# Side-chain replacements in a nanobody against ribonuclease D

The target is ribonuclease D from Hyphomicrobiales, possibly a single domain of it.

Target sequence: MRRGVDRDPATLPKLDKPRGNGNTGATVELLKVLLRMTSEKHAVASKVIATVDDLEQIAADDEADVAAMHGWRRELFGESALALKHGKLALAIEKGRVIGTERK

Starting nanobody, numbered sequentially like the target: QVQLVESGGGLVQPGGSLRLSCAASGFTLSSYMMGWFRQDPGKEREFVAALFPRSGSAAYADSVKGRFTISRDNAKNTLYLQMNNPKPEDTAVYYCARGDYSSPLSIFNGYYYWGQGTQVTVSS

The predicted pose of the binder on its target:
Amino acid sequence: MRRGVDRDPATLPKLDKPRGNGNTGATVELLKVLLRMTSEKHAVASKVIATVDDLEQIAADDEADVAAMHGWRRELFGESALALKHGKLALAIEKGRVIGTERK
Amino acid sequence: QVQLVESGGGLVQPGGSLRLSCAASGFTLSSYMMGWFRQDPGKEREFVAALFPRSGSAAYADSVKGRFTISRDNAKNTLYLQMNNPKPEDTAVYYCARGDYSSPLSIFNGYYYWGQGTQVTVSS
């Protein structure tokens, strides 16, 4: 009485760490640029508006329940963050400055 | 025709209180982001507080949070800054400013209208 078959899928190799979205890291970096632009434009410190953890959650979920998506933080930043995520706002460089532009 | 006129500055003792006013004309104050800034001679203006029209909530610089309160009186079209427990480092010229909500996205808006300023001096 013996078994000679490999029936355990748990022994299969795993290539990478768990994630939800293949490009969330790049999205977070764009959100960081937007946060810096917002902070400089409105003279409000970035850390008061959003943390990196807030940005990571926003990147993964439009309905993220983080401080940056409520109240004045949403008015100042969160609405623009959603616009950027969904291609309604783009970031570009023009004459050596990072700018925002609306997209259709 | 947009005008912002600050008043209520003066000398105040540390630990006392002072209330600044900004009378607005030529626009409805509650429809715009409104802010208070302060400046020492030869330095850049520093953010103090802002009041946001849609949420009705306020943002504060860390240096004043818990001590200063921004508010408005819509009937008088007037913005206020209540300065409680002022410190010598709060000595500055204080300016009222209006943001421009020409776009629903804040990245396209900025502070374009400023008052003449009112001096606040906190004695040591």
């Amino acid at each position: 009485m013996r078994r000679g078959v490999d029936r355990d899928p748990a022994t299969l190799p795993k290539l990478d760490k768990p994630r939800g979205n293949g490009n969330t890291g790049a999205t977070v970096e764009l959100l960081k640029v937007l946060l810096r632009m917002t902070s400089e434009k409105h003279a409000v410190a970035s850390k008061v508006i959003a943390t990196v953890d807030d940005l990571e959650q926003i990147a993964a979920d439009d309905e993220a329940d983080v401080a940056a998506m409520h109240g004045w933080r949403r008015e100042l930043f969160g609405e623009s963050a959603l616009a950027l995520k969904h291609g309604k706002l783009a970031l570009a460089i023009e004459k050596g400055r990072v700018i925002g532009t609306e997209r259709k | 025709q947009v005008q912002l006129v600050e008043s209520g500055g003066g000398l105040v003792q540390p630990g006392g209180s002072l209330r600044l006013s900004c009378a607005a004309s030529g626009f409805t104050l509650s429809s715009y982001m409104m802010g208070w800034f302060r400046q020492d001679p030869g330095k850049e203006r520093e953010f103090v507080a802002a009041l946001f029209p849609r949420s009705g909530s306020a943002a504060y610089a860390d240096s004043v949070k818990g001590r200063f309160t921004i508010s408005r009186d819509n009937a008088k079209n007037t913005l206020y800054l209540q300065m409680n427990n002022p410190k010598p480092e709060d000595t500055a010229v204080y300016y009222c400013a209006r943001g421009d909500y020409s776009s629903p996205l804040s990245i396209f808006n900025g502070y374009y209208y400023w008052g003449q300023g009112t001096q606040v001096t906190v004695s040591s």

All structures and all effects on binding described here are computed predictions, not measurements.

1. The starting nanobody is the first reference. P53F replaces a CDR2 proline that grazes target Glu75, and L105P replaces a CDR3 leucine lying against target Ala83. The predicted association is strongly disfavored relative to the reference. No reliable binding pose emerges. Moving proline out of one loop and into another may distort either.

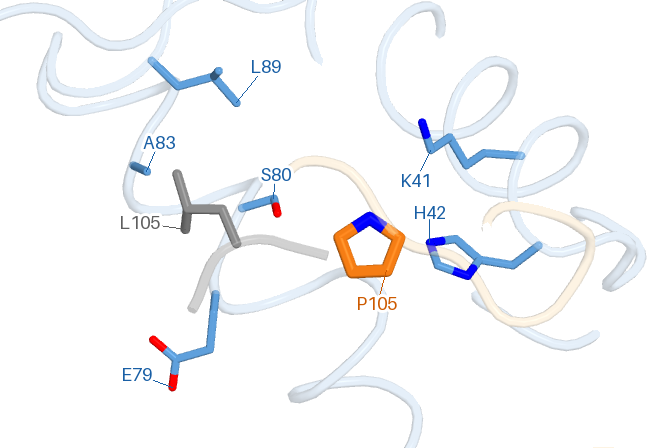
L105P, laid onto the reference pose near target Glu79, Ser80 and Ala83, with the old side chain gray, the new one orange and target residues blue. Only one of the repeated predictions is pictured each time, with dashes for its possible hydrogen bonds; the text follows the consensus of the predictions, so the two can differ.

2. S55G removes a CDR2 hydroxyl that hydrogen-bonds to target Glu75. F108H replaces a CDR3 ring resting on target Leu89, Gly100, Thr101 and Glu102. With both, the target is predicted to find the binder a much looser partner, and its placement is uncertain. Glycine may slacken CDR2, while histidine is more polar than the ring it replaces.

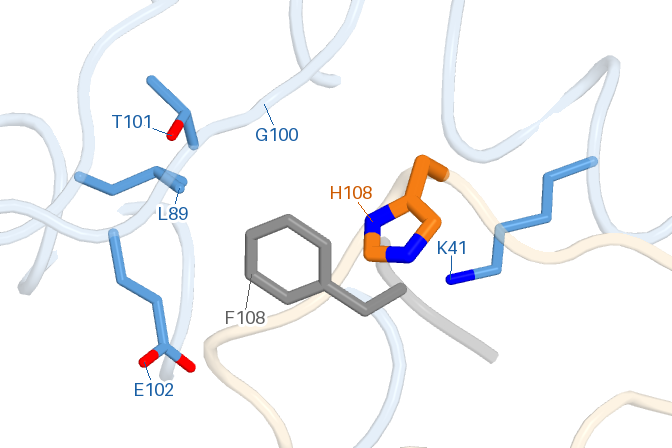
F108H beside target Leu89, Gly100, Thr101 and Glu102.

3. M33I replaces a CDR1 methionine packed against target His42, and Y101E replaces a CDR3 tyrosine with no persistent contact. The predicted result is a gain, and this design becomes the reference. Ile33 only brushes His42 and Glu101 makes no lasting contact, but CDR3 rearranges. Binder Ser102 now hydrogen-bonds to target Glu75, while Ile107 reaches target Gly100 and Phe108 reaches His42. Binder Ser106 loses its hydrogen bonds to His42 and Leu76, and Leu105 leaves Ala83. The benefit appears indirect and cannot be assigned to either replacement.

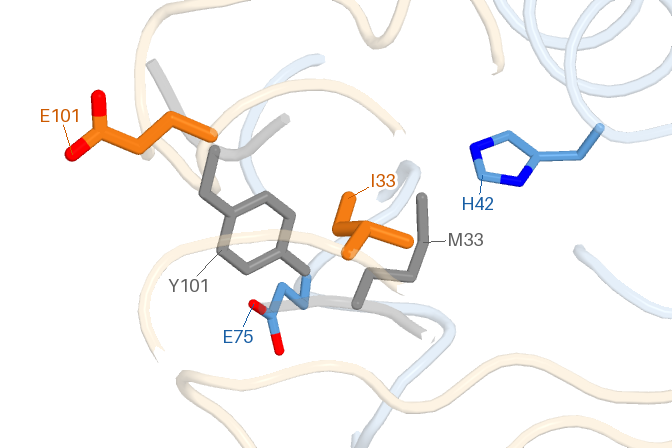
M33I and Y101E with target His42 and Glu75.

4. P53S replaces the proline at the edge of target Glu75. Y111K replaces a CDR3 tyrosine that lies against target His42 and hydrogen-bonds to it. The computed binding call is a large loss, with no dependable pose. Serine may relax the CDR2 turn, and lysine offers His42 no aromatic face while bringing positive charge near target Lys41.

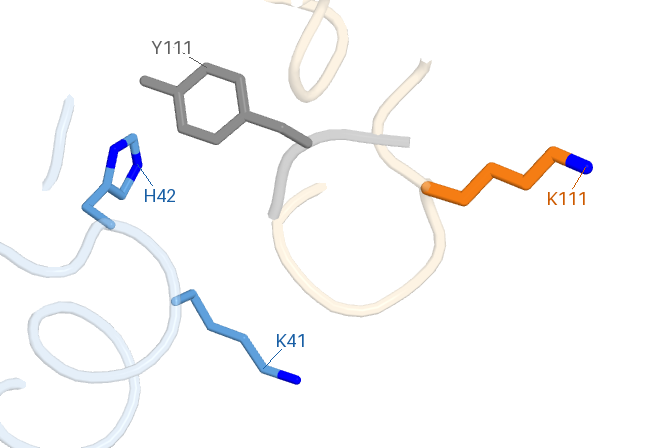
Y111K, laid onto the reference pose beside target Lys41 and His42.

5. A59V enlarges a CDR2 alanine that rests on target Trp72. The predicted association is favored over the reference, and A59V is carried forward. Valine keeps the contact and probably covers more of the indole ring. Elsewhere, binder Asp100 gains a hydrogen bond to target His42, Ser102 packs against Glu75, and Pro104 meets Glu79. Binder Phe47 leaves target Val44, Ile107 leaves Leu89, and Ser57 loses its bond to the Trp72 backbone. Two added carbons thus seem to reseat the wider interface.

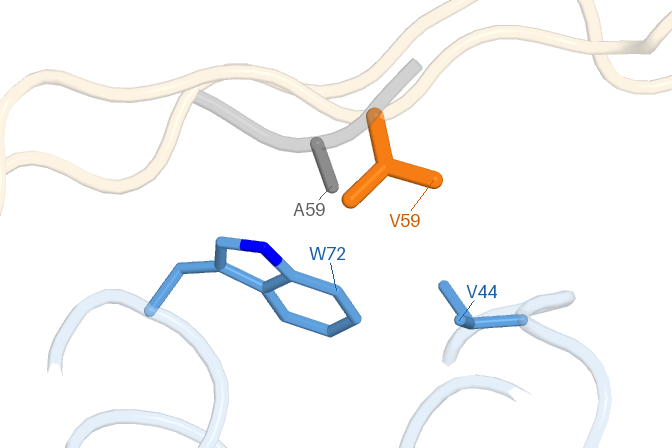
A59V beside target Val44 and Trp72.

6. S102D replaces the CDR3 serine that touches and hydrogen-bonds to target Glu75. The target is predicted to find this a far looser partner, and no convincing complex forms in the model. A small hydroxyl probably suits this site because it can donate a hydrogen bond to the carboxylate. Aspartate cannot, and it adds a like charge.

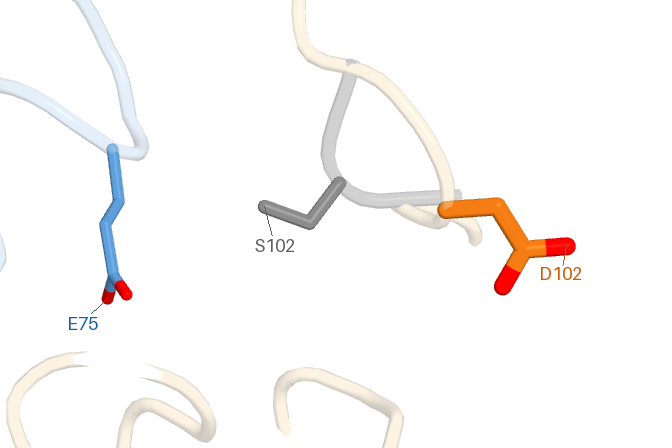
S102D beside target Glu75.

7. S55G is made alone. Binder Ser55 lies against target Gly71 and bonds to Glu75 through both backbone and side chain. The predicted result is a large loss relative to the reference, without a settled pose. Glycine is therefore enough to upset the modelled complex, perhaps because it frees the turn and leaves no side chain to sit against the target.

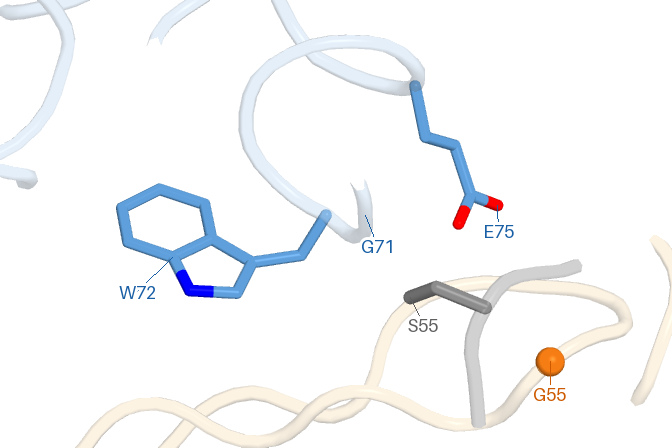
S55G, laid onto the reference pose near target Gly71, Trp72 and Glu75.

8. S57V replaces a CDR2 serine on target Trp72, and I107N replaces a CDR3 isoleucine now lying against target Ser80. The computed call is a large loss, and the binder has no clear position. Valine could crowd the tryptophan, or asparagine could remove useful nonpolar packing. The pair does not separate these explanations.

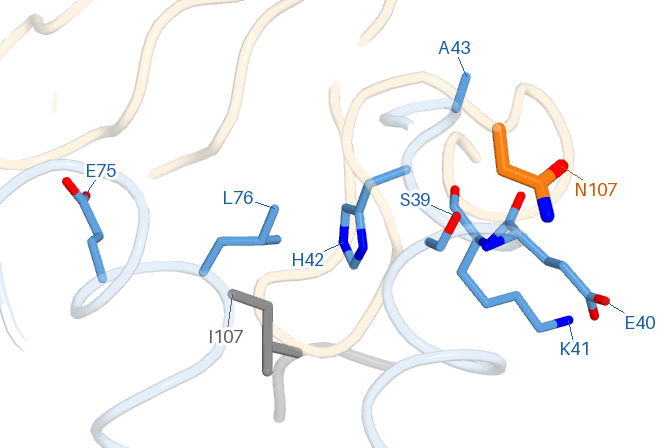
I107N, laid onto the reference pose near target His42, Glu75 and Leu76.

9. S55N enlarges the serine beside target Gly71 and Glu75. D100E lengthens the binder aspartate that hydrogen-bonds to target His42. The predicted association is heavily disfavored, with no trustworthy pose. Both new side chains can still form hydrogen bonds, so size and reach are likelier problems than chemistry.

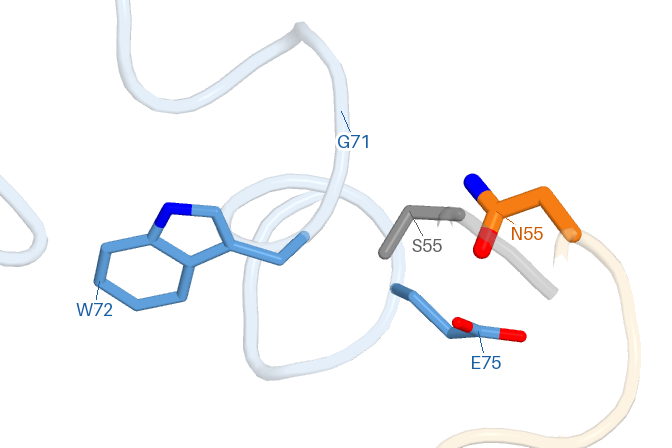
S55N beside target Gly71, Trp72 and Glu75.

10. I33M restores methionine where isoleucine skims target His42 and Leu76. G99L adds a side chain at a CDR3 glycine with no stable target contact. The target is expected to find this a much looser partner, and the pose is unresolved. Because the starting design binds with Met33 in the model, crowding at the base of CDR3 by leucine is plausible, though unproven.

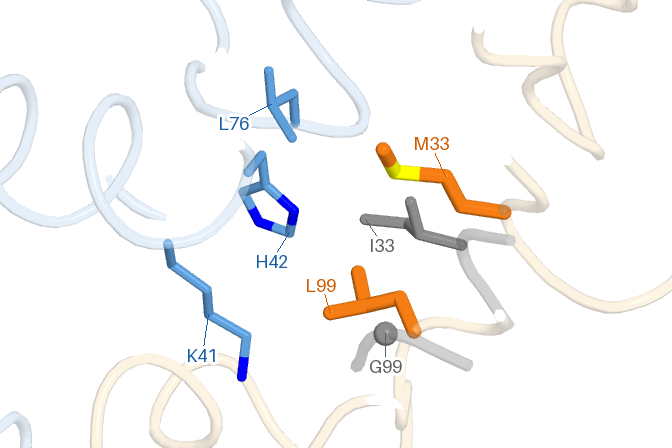
I33M and G99L with target Lys41, His42 and Leu76.

11. S57R replaces the serine on target Trp72, and Y111H replaces the tyrosine on target His42. Predicted binding falls far below the reference, and no reliable pose remains. Arginine may be too bulky beside the indole, or the smaller histidine ring may cover His42 poorly.

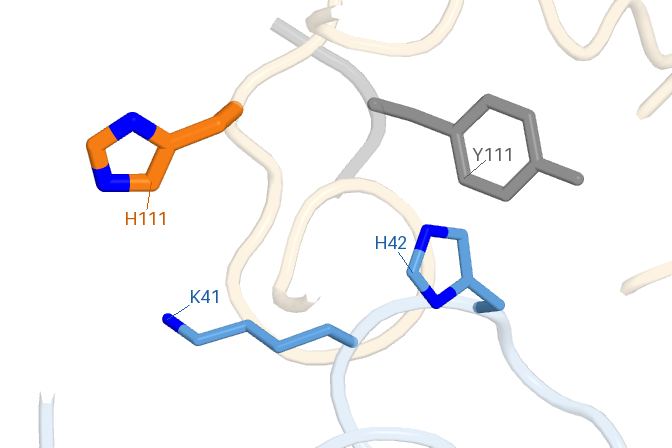
Y111H, laid onto the reference pose beside target Lys41 and His42.

12. S102R replaces the serine bonded to target Glu75. F108M replaces the ring now seated among target Leu34, Met37, Leu89 and Gly100. The computed call is a large loss, with no well-defined complex. Arginine complements the charge of Glu75 but may not fit where serine does. Methionine is nonpolar but lacks the flat shape of phenylalanine.

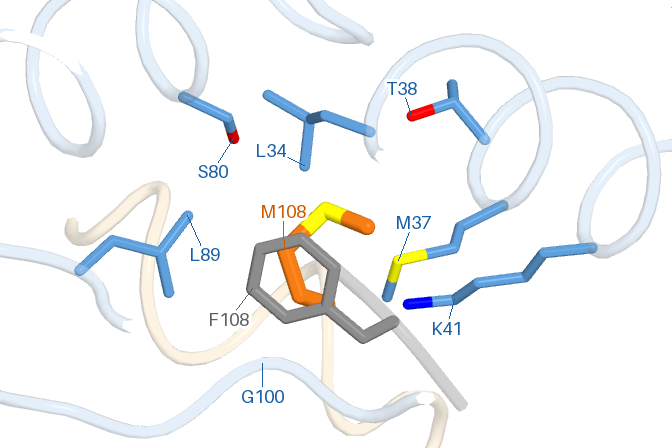
F108M among target Leu34, Met37, Leu89 and Gly100.

13. L105T replaces a leucine now resting on target Lys88, Leu89 and Glu102, and I107S replaces the isoleucine on target Ser80. The predicted association is strongly disfavored, and the binder's placement is uncertain. Both replacements are smaller and more polar, so together they probably strip CDR3 of nonpolar surface that it buries on binding.

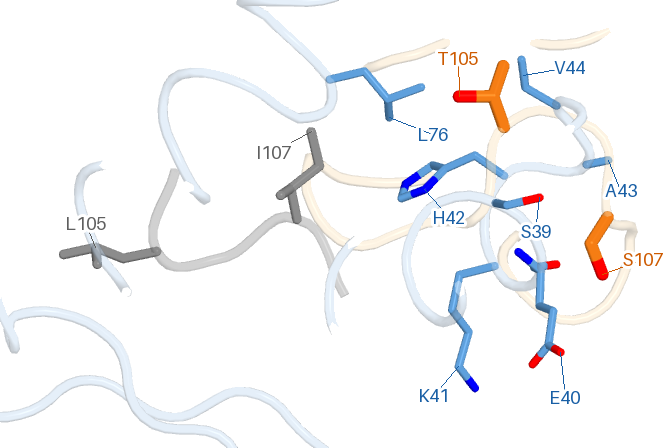
L105T and I107S, laid onto the reference pose with target Lys41, His42, Ala43 and Leu76.

14. F108Y adds one hydroxyl to the ring lying among target Leu34, Met37, Leu89 and Gly100. The target is predicted to find this a far looser partner, with no dependable pose. This single replacement suggests a snug nonpolar pocket, where a hydroxyl would clash or be buried without a partner. The histidine and methionine designs are consistent with a preference for phenylalanine.

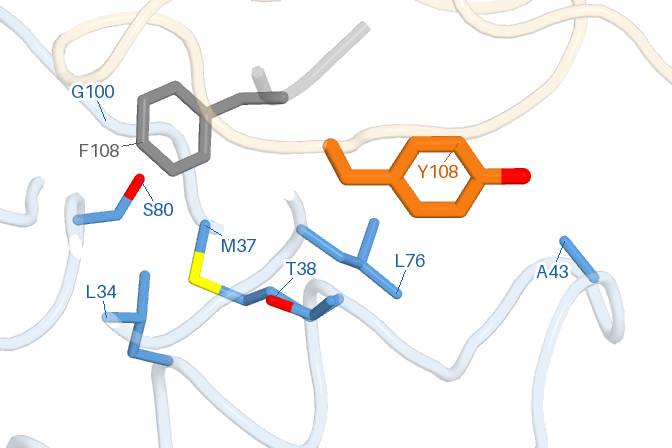
F108Y near target Leu34, Met37, Thr38 and Gly100.

15. S102Y replaces the serine bonded to target Glu75, and I107S again shortens the isoleucine on target Ser80. The predicted result is a large loss, and no convincing pose is found. Tyrosine keeps a hydroxyl but holds it much farther from the backbone, possibly beyond its partner. Lost packing at binder position 107 could equally be responsible.

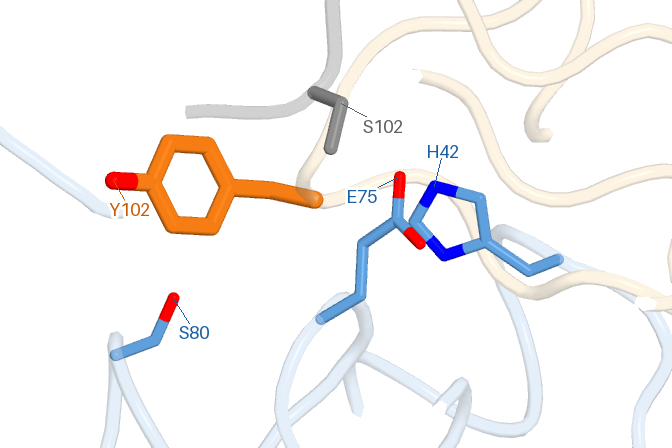
S102Y, laid onto the reference pose near target His42, Glu75 and Ser80.

16. P104H replaces a CDR3 proline that lies against target Glu79 and Ser80 and makes a backbone hydrogen bond to Ser80. The computed call is a large loss. A pose persists, but binder His104 only grazes Glu79, and binder Ser102 loses both its bond and its packing with Glu75. Proline probably shapes the loop so that its neighbor can reach the target.

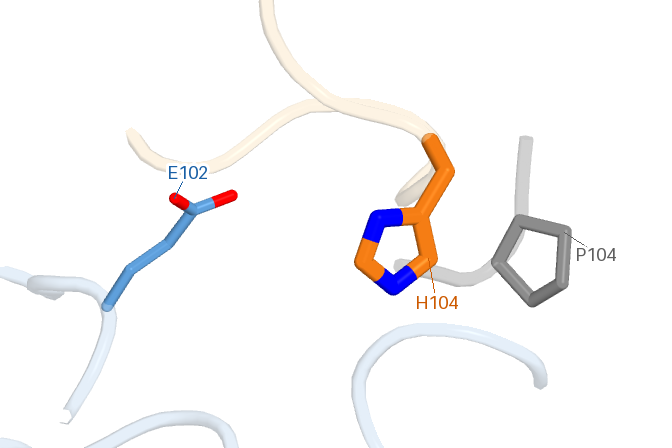
P104H near target Glu102, with the old binder laid onto the new pose.

17. S55E replaces the serine beside target Gly71 and Glu75. G110D replaces a CDR3 glycine that lightly touches target Lys41 and His42. The predicted association is heavily disfavored, with no settled pose. Glutamate would bring bulk and like charge to Glu75, while aspartate may strain a bend that glycine permits.

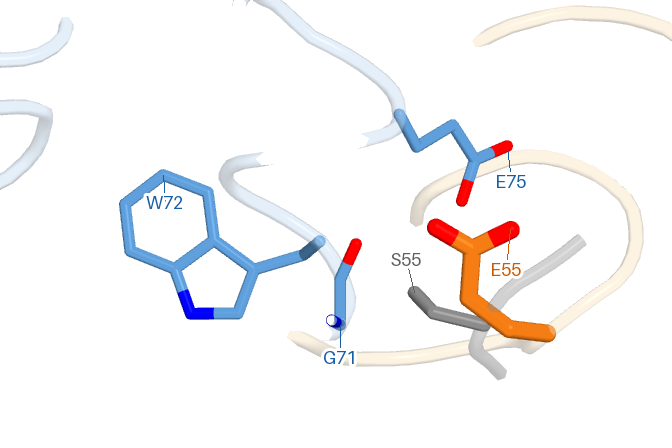
S55E, laid onto the reference pose near target Gly71, Trp72 and Glu75.

18. V59I enlarges the valine on target Trp72, and G110A adds a methyl group at the glycine near target Lys41 and His42. The target is expected to find this a much looser partner. Ile59 still rests on Trp72, and Ala110 brushes only Lys41. Binder Phe47 gains contact with His42, but Phe37 leaves Ala43, Asp100 loses its bond to His42, and Ser102 no longer packs against Glu75. Either added carbon might shift the binder out of register.

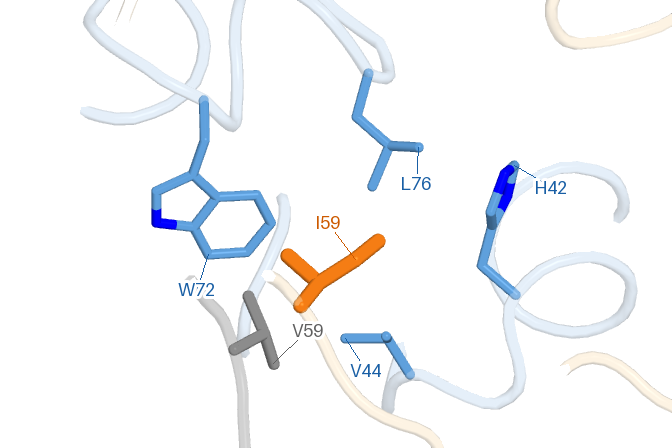
V59I with target His42, Val44, Trp72 and Leu76.

19. S55A removes the hydroxyl bonded to target Glu75, and D100S shortens the binder aspartate bonded to target His42. The predicted result is a gain over the reference, and both replacements are kept. Ala55 retains the Gly71 contact and the backbone bond to Glu75, and it also meets Trp72. Ser100 still bonds to His42. Binder Ile107 gains a backbone bond to His42, while Pro104 loses its bond to Ser80. The credit cannot be divided, but the hydroxyl at position 55 is dispensable here, which suggests that a small side chain is what matters.

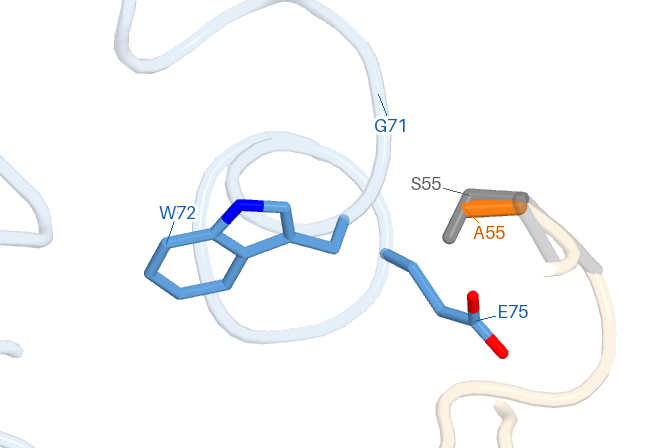
S55A beside target Gly71, Trp72 and Glu75.

Design 19 is the best overall. It carries M33I, S55A, A59V, D100S and Y101E, and it is predicted to bind far better than the starting nanobody, with a confidently modelled interface.

Final sequence: QVQLVESGGGLVQPGGSLRLSCAASGFTLSSYIMGWFRQDPGKEREFVAALFPRAGSAVYADSVKGRFTISRDNAKNTLYLQMNNPKPEDTAVYYCARGSESSPLSIFNGYYYWGQGTQVTVSS

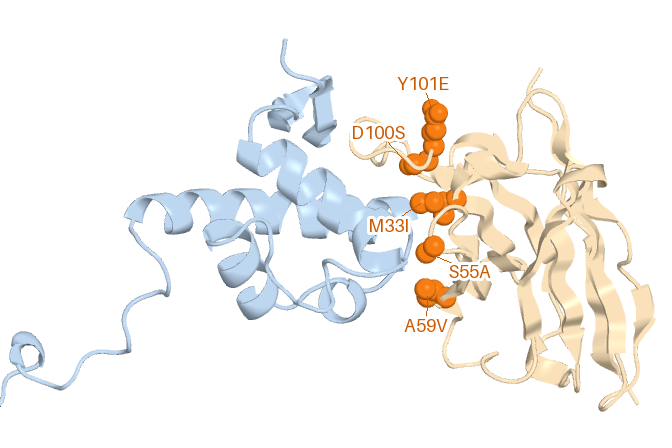
The whole final complex, with the target pale blue, the binder pale orange and side chains that differ from the start as orange spheres.

The predictions favor a binder that covers target Trp72 with nonpolar side chains: Phe52, a small residue such as alanine at 55, and valine at 59. Target Glu75 is best met by hydrogen-bond donors, supplied by binder Ser102 and the backbone at 54 and 55, with Arg54 forming salt bridges to both Glu75 and Glu79. Target His42 takes hydrogen bonds from binder Ser100 and the Ile107 backbone, along with the ring of Tyr111. Beside it, framework Phe37 and Phe47 cover target Ala43.

In CDR3, the predictions favor proline at 104 against target Glu79 and Ser80, nonpolar residues at 105 and 107 against target Leu89 and Leu76, and phenylalanine at 108 among target Leu34, Met37, Leu89 and Gly100. The clearest things to avoid, each shown by a single replacement, are glycine at binder position 55, aspartate at 102, histidine at 104 and tyrosine at 108. Paired replacements argue less firmly against bulk at 55, 57, 99 and 102, polar residues at 105 and 107, and the loss of Pro53, Gly110 or Tyr111.